# A minibinder on the helices of a DUF3293 protein

The binder covered a patch formed by two helices and their adjoining loops on a DUF3293 domain-containing protein from Idiomarina. This surface was largely nonpolar, with charged residues along its rim.

Target sequence: MDKQLMQAYQATNYVIDTQPPVTVRIGQSARALLKSATAIRSLSIITGYNPRSHRVSDAVNAAAHQRLRTAIHAVPGADIMATSVAQDPNQQWPDERGFLVANLSMEALSVLARGFDQHAVVWMPAPEFIAEVVVVDSSIA

Starting binder, 85 residues: MKFEELEELFDFAIEEAKGNEKGQIGVIKIFFYIALKIYPSDRDLGDKIITFIWAGIIEADIDEKEKKKLKKKLHKKLKKVLKKQ

In silico complex, binder last:
């Protein structure tokens, strides 16, 4: 992964639309999002915004956001827990809406992200749920 | 064949099968099978087809019980193919 791109992910605030909002950052545990006792094997954050890291219109992003939500509902066992907003603290990149999803496998997550032309996802596996960037758009592949 | 052409063909076939639940299920299965055959040679195209099929299952005029069965069956087949990558 490009050093500058990784730094951008590490700087990003992933604001989860819970009450109150919870901010997730790369390298931090997301266990605060786990309120009670359902066996959750993973959390992930995924977006359909700005495919291939090119800014597109609000209308195009909104349509992709809804199509991503619909596609996630087709994945057995996956549960959309909340919406998310990826925020650039330097305000050099617009907010990107996405979803916090429980129990997507890495395989399904990769299919979804690659299908929406996304370079990476945020992956937070049990038991620590530490947020990490996973590149799904590998130049090797 | 390009993704846009496959998506247009899927939409056309689903519309042609409007009012025919078994026909819509058949179209979904055919396109899903196409994606599985494409995966060894073109992972990107396979992923794109799968994502529009997933959305298509939810949007199709198919009974919810049948959608649930279809989602489960197709997920199982997809998992096997991705495991062999």
């Amino acid at each position: 992964m490009d050093k500058q791109l990784m730094q951008a992910y590490q700087a990003t605030n992933y604001v989860i639309d819970t009450q109150p909002p919870v901010t997730v950052r790369i390298g931090q545990s997301a266990r605060a999002l786990l309120k009670s006792a359902t066996a959750i094997r993973s959390l992930s954050i995924i977006t359909g915004y700005n495919p291939r890291s090119h800014r597109v219109s609000d209308a195009v992003n909104a349509a992709a956001h809804q199509r991503l939500r619909t596609a996630i509902h087709a994945v057995p066992g996956a549960d959309i827990m909340a919406t998310s907003v990826a925020q650039d603290p330097n305000q050099q990149w617009p907010d990107e809406r996405g979803f916090l999803v429980a129990n997507l496998s890495m395989e399904a997550l990769s299919v979804l992200a690659r299908g929406f032309d996304q370079h990476a996802v945020v992956w937070m596996p049990a038991p620590e749920f530490i947020a990490e960037v996973v590149v799904v758009d590998s130049s090797i592949a | 064949m390009k993704f846009e052409e496959l998506e247009e063909l899927f939409d056309f076939a689903i519309e042609e099968a409007k009012g025919n639940e078994k026909g819509q299920i058949g179209v979904i299965k055919i396109f899903f099978y196409i994606a599985l055959k494409i995966y060894p040679s073109d992972r990107d195209l396979g992923d794109k087809i799968i994502t529009f099929i997933w959305a298509g299952i939810i949007e199709a005029d198919i009974d919810e019980k049948e959608k649930k069965k279809l989602k489960k069956k197709l997920h199982k087949k997809l998992k096997k193919v991705l495991k062999k990558q």

The binder's third helix lay across the patch, assisted by its fourth. All structures and effects described here came from computation, not experiment. Each mutant was built on the best design so far, the incumbent, and compared with it.

## D44 to K and T51 to V

With D to K at position 44 and T to V at position 51, predicted affinity was higher. The binder's D44 had formed a salt bridge with the target's R114, whereas K44 paired with the target's D117 and D137. V51 kept threonine's contacts with the target's V111, L112 and F116 but lost G115. Replacing a hydroxyl with a methyl plausibly suited these nonpolar neighbors, although the two contributions could not be separated. This mutant became the incumbent.

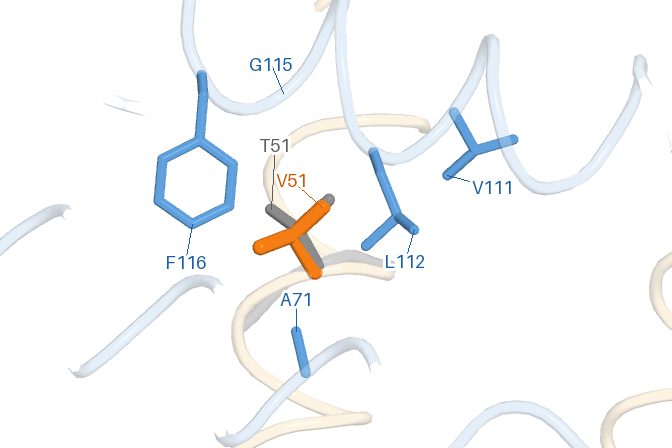
T to V at position 51 near the target's V111, L112 and F116, with the old side chain gray, the new orange and target residues blue. Here and below, any dashes link polar atoms that lie close in one sampled model; the text goes by what most predictions agree on, which may be fewer bonds.

## K48 to R and A55 to K

All told, the mutant with K to R at position 48 and A to K at position 55 was predicted to bind far more weakly. The binder's K48 had touched the target's G115 and paired with D117, while A55 had grazed the target's T70 and A71. No reliable complex emerged. Arginine preserved the charge at 48, so the long, charged lysine at 55 was a plausible but unproven cause.

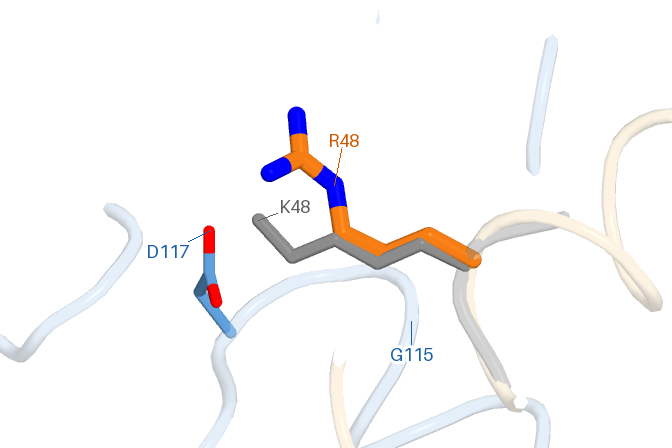
K to R at position 48, beside the target's G115 and D117.

## D47 to W and A55 to L

With D to W at position 47 and A to L at position 55, the binder was expected to bind far less avidly. Its D47 had rested against the target's V111 and R114, forming a salt bridge with the arginine. Tryptophan removed that charge and both substitutions added bulk, but the placement was too uncertain to show which mattered.

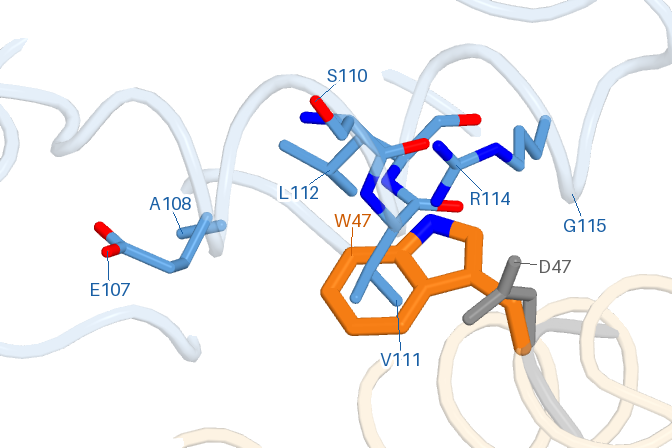
D to W at position 47, overlaid on the earlier design's pose near the target's V111 and R114.

## A55 to M

Swapped into the incumbent, A to M at position 55 severely impaired predicted binding. No dependable pose was found. Methionine is nonpolar, so its length may have been the difficulty in the space beside the target's T70 and A71.

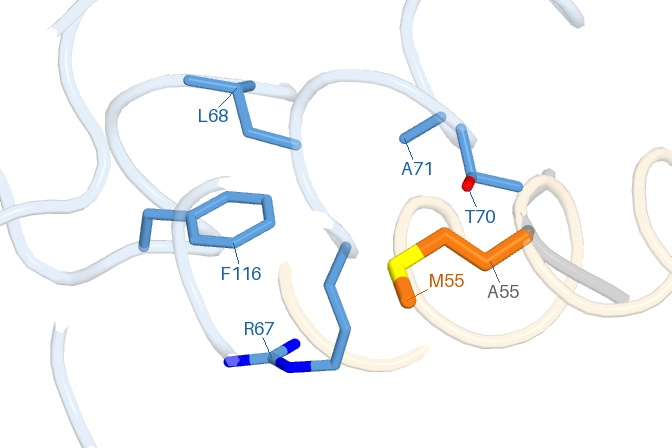
A to M at position 55, overlaid on the earlier design's pose near the target's R67, T70 and A71.

## R43 to H and K71 to R

After R to H at position 43 and K to R at position 71, modelled affinity sank below the incumbent's. The binder's R43 had sat near the target's like-charged R114, which H43 only brushed. R71 kept lysine's packing on the target's A74, but its backbone hydrogen bond moved from the target's H73 to A74. These small shifts did not explain the decline.

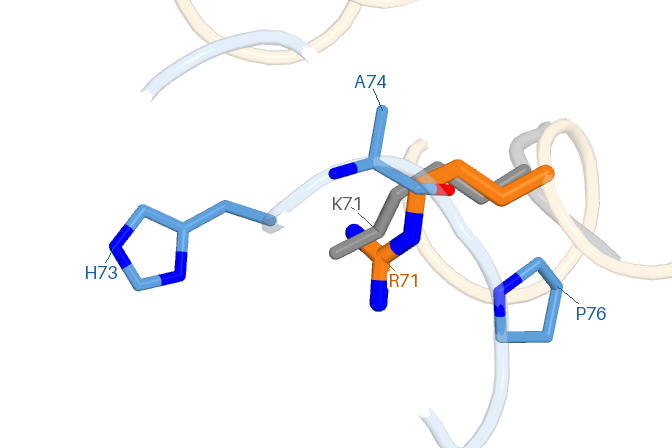
K to R at position 71, beside the target's H73, A74 and P76.

## D47 to N and K71 to V

The mutant with D to N at position 47 and K to V at position 71 was computed to bind much less strongly than the incumbent. Its position on the target was unresolved. Asparagine resembles aspartate but lacks the charge to pair with the target's R114, and valine's side chain could not replace lysine's hydrogen bond to the target's H73. Either loss might have mattered.

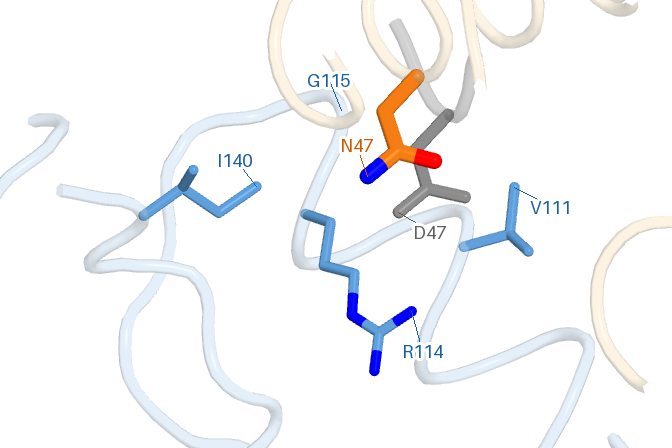
D to N at position 47, near the target's V111 and R114.

## K48 to H and H75 to V

Once K to H at position 48 and H to V at position 75 were in the sequence, predicted affinity was far lower. Histidine, shorter and mostly neutral, was probably a poor replacement for the lysine paired with the target's D117. The binder's H75 had also packed against the target's P76, however, and without a trustworthy pose the effects remained entangled.

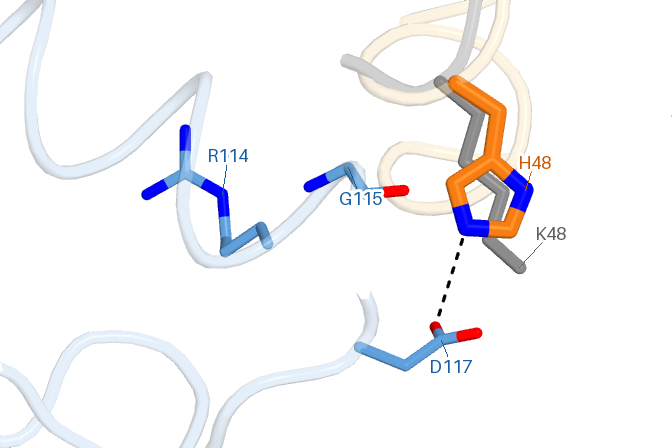
K to H at position 48, near the target's R114, G115 and D117.

## H75 to M and L82 to M

Overall, H to M at position 75 with L to M at position 82 gave much weaker predicted binding. In the incumbent, these residues of the fourth helix lay against the target's P76 and E107, respectively. Flexible methionines may have fitted less well than a ring and a branched chain, but no reliable complex was available to show this.

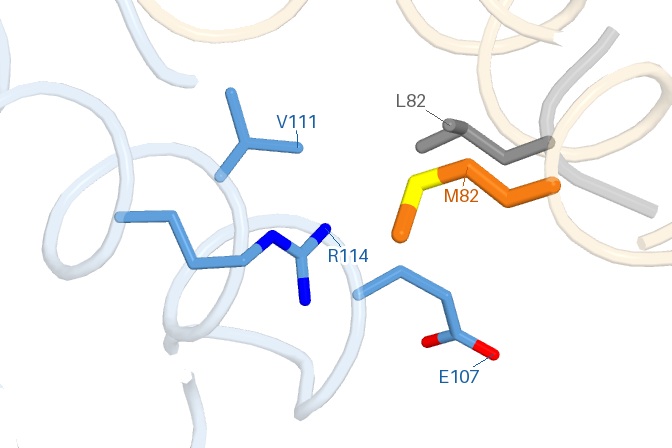
L to M at position 82, near the target's E107, V111 and R114.

## K44 to M and W54 to K

With K to M at position 44 and W to K at position 54, the binder was expected to hold the target far less tightly. Its W54 had bridged both target helices, touching A71, A74, V75, A108, V111 and L112. Burying a lysine there would be costly, while M44 could form no salt bridges with the target's D117 and D137. The pose was uncertain, and either substitution could have contributed.

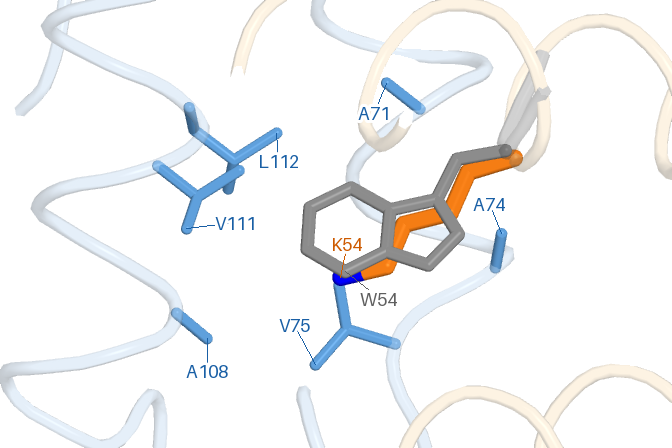
W to K at position 54, overlaid on the earlier design's pose among the target's A71, A74, V75, A108, V111 and L112.

## D47 to V

Introduced alone, D to V at position 47 sharply reduced predicted binding. No credible pose remained. Although the target's V111 offered a nonpolar neighbor, the result suggested that hydrophobic contact could not replace aspartate's pairing with the target's R114.

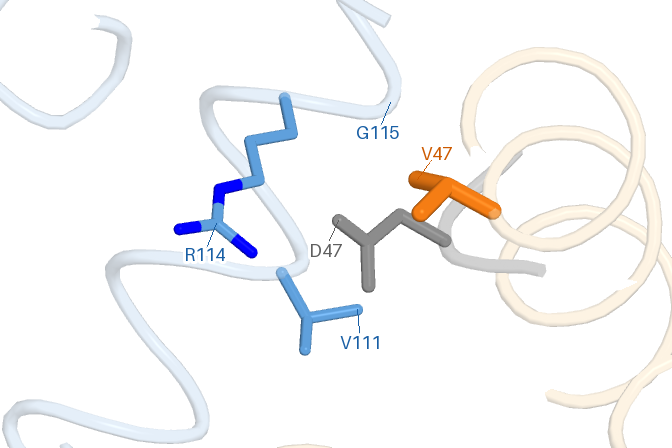
D to V at position 47, near the target's V111, R114 and G115.

## A13 to I and W54 to F

With A to I at position 13 and W to F at position 54, computed affinity fell far below the incumbent's. The complex could not be modelled reliably. The smaller ring may have underfilled the space between the target's helices. Alternatively, because A13 made no lasting target contact, isoleucine there may have disturbed the binder's own fold.

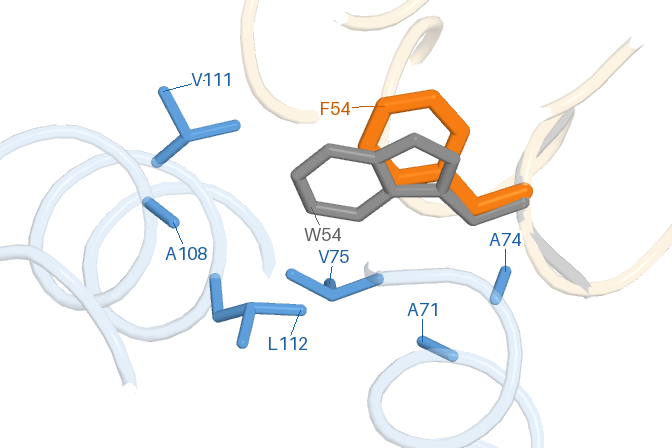
W to F at position 54, among the target's A71, A74, V75, A108, V111 and L112.

## K44 to H and K71 to L

The mutant with K to H at position 44 and K to L at position 71 was predicted to bind about as strongly as the incumbent. H44 traded the salt bridges for a hydrogen bond to the target's D117. L71 still packed on the target's A74 but lost the bond to H73. The binder's W54 lost the target's V75, A108 and V111, while the binder's V51 gained G115 and its H75 gained V75 and a bond to the backbone of A74. Gains and losses may have balanced, and the incumbent was retained.

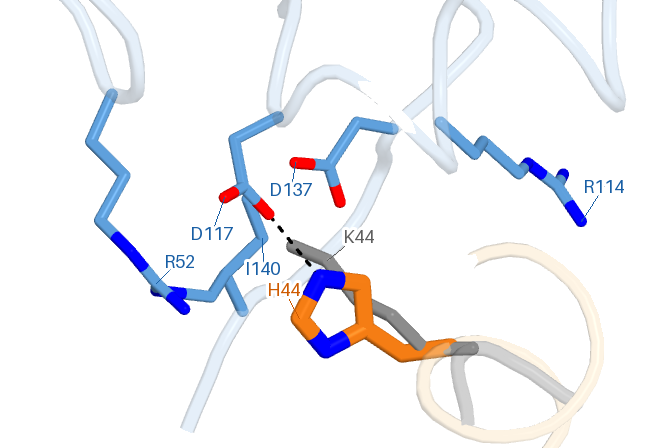
K to H at position 44, near the target's R114, D117 and D137.

## R43 to N and K44 to W

Once R to N at position 43 and K to W at position 44 were present, predicted affinity was much lower. N43 made no persistent target contact, and W44 only hydrogen-bonded to the target's D117. The binder's K48 gained a bond to the backbone of the target's G115, while its D47 lost the target's V111. The previous mutant had tolerated losing the same salt bridges, so tryptophan's bulk or the removal of R43 may have mattered more.

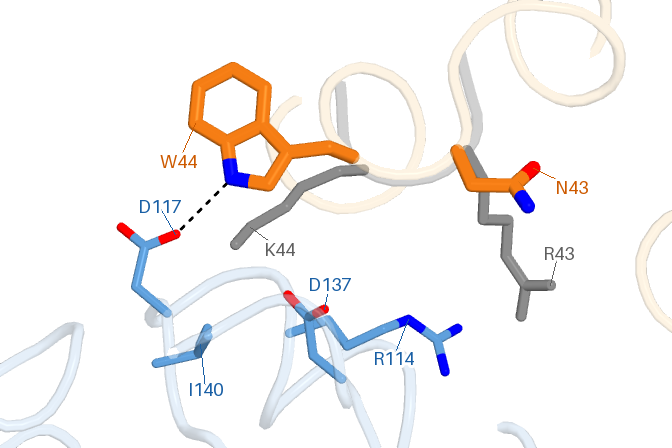
K to W at position 44 and R to N at position 43, near the target's R114, D117 and D137.

## D47 to E

Taken as a whole, the mutant with D to E at position 47 bound far more weakly in the prediction. It had no well-defined pose. Glutamate kept the charge and added just one methylene, which implied that the site beside the target's V111 and R114 required aspartate's short reach as well.

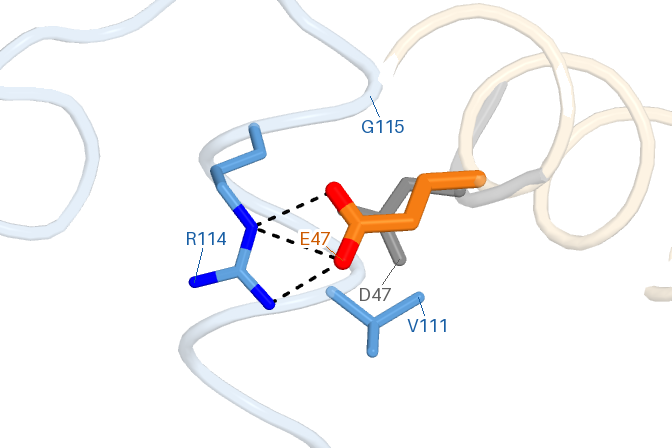
D to E at position 47, near the target's V111, R114 and G115.

## A55 to V

With A to V at position 55, the binder was expected to bind far more avidly. Where alanine had made only glancing contact, valine packed against the target's R67, T70 and A71, and the binder's E7 gained a salt bridge with R67. A short, branched side chain apparently filled a shallow space that could not accommodate methionine, or perhaps leucine and lysine. This mutant became the incumbent.

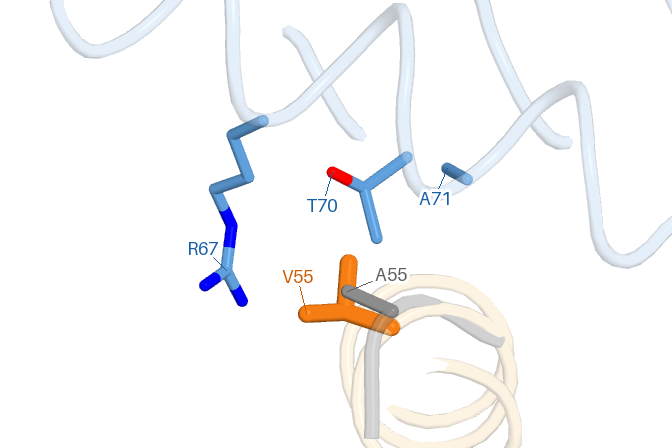
A to V at position 55, beside the target's R67, T70 and A71.

## L6 to V and K79 to M

Placed in the incumbent, L to V at position 6 and K to M at position 79 boosted predicted binding. Neither residue at position 6 steadily touched the target, nor had K79, but M79 packed on the target's E107 and A108. The binder's K44 and L82 gained the target's R114 and V111, respectively, while E7 lost its salt bridge and W54 lost the target's A71. The methionine's new packing was the likelier cause, though it was not tested alone. Both substitutions were kept.

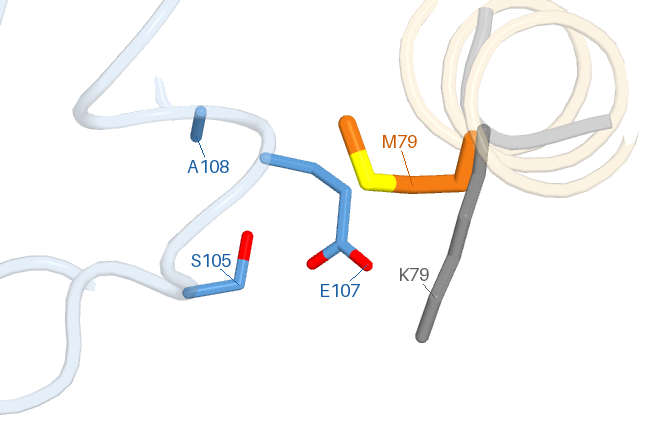
K to M at position 79, near the target's S105, E107 and A108.

## What the target asked of a binder

The best design carried V6, K44, V51, V55 and M79. It was predicted to bind far better than the starting design, with a confidently modelled interface.

Final binder: MKFEEVEELFDFAIEEAKGNEKGQIGVIKIFFYIALKIYPSDRKLGDKIIVFIWVGIIEADIDEKEKKKLKKKLHKKLMKVLKKQ

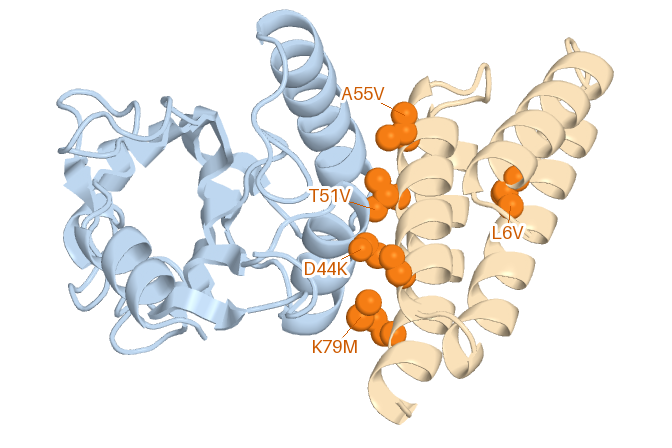
The final complex, with the target pale blue, the binder pale orange and side chains changed from the start as orange spheres.

The predictions favored a closely fitted nonpolar center on the binder's third helix. The large ring of W54 spanned the target's helices, flanked by I50 and I58. Compact valines suited position 51, against the target's V111, L112 and F116, and position 55, against T70 and A71. On the binder's fourth helix, K71, H75, M79 and L82 extended the contact.

At the rim, the predictions favored aspartate at 47 facing the target's R114, and lysines at 44 and 48 facing the acidic D117, with K44 also reaching D137. Histidine was tolerated at 44 in one pairing. The clearest things to avoid were a long side chain at 55 and replacement of D47, even by glutamate. Mutants altering R43, K48, W54, H75 or L82 also had weaker predicted binding, but each carried a second substitution, so those warnings were less certain.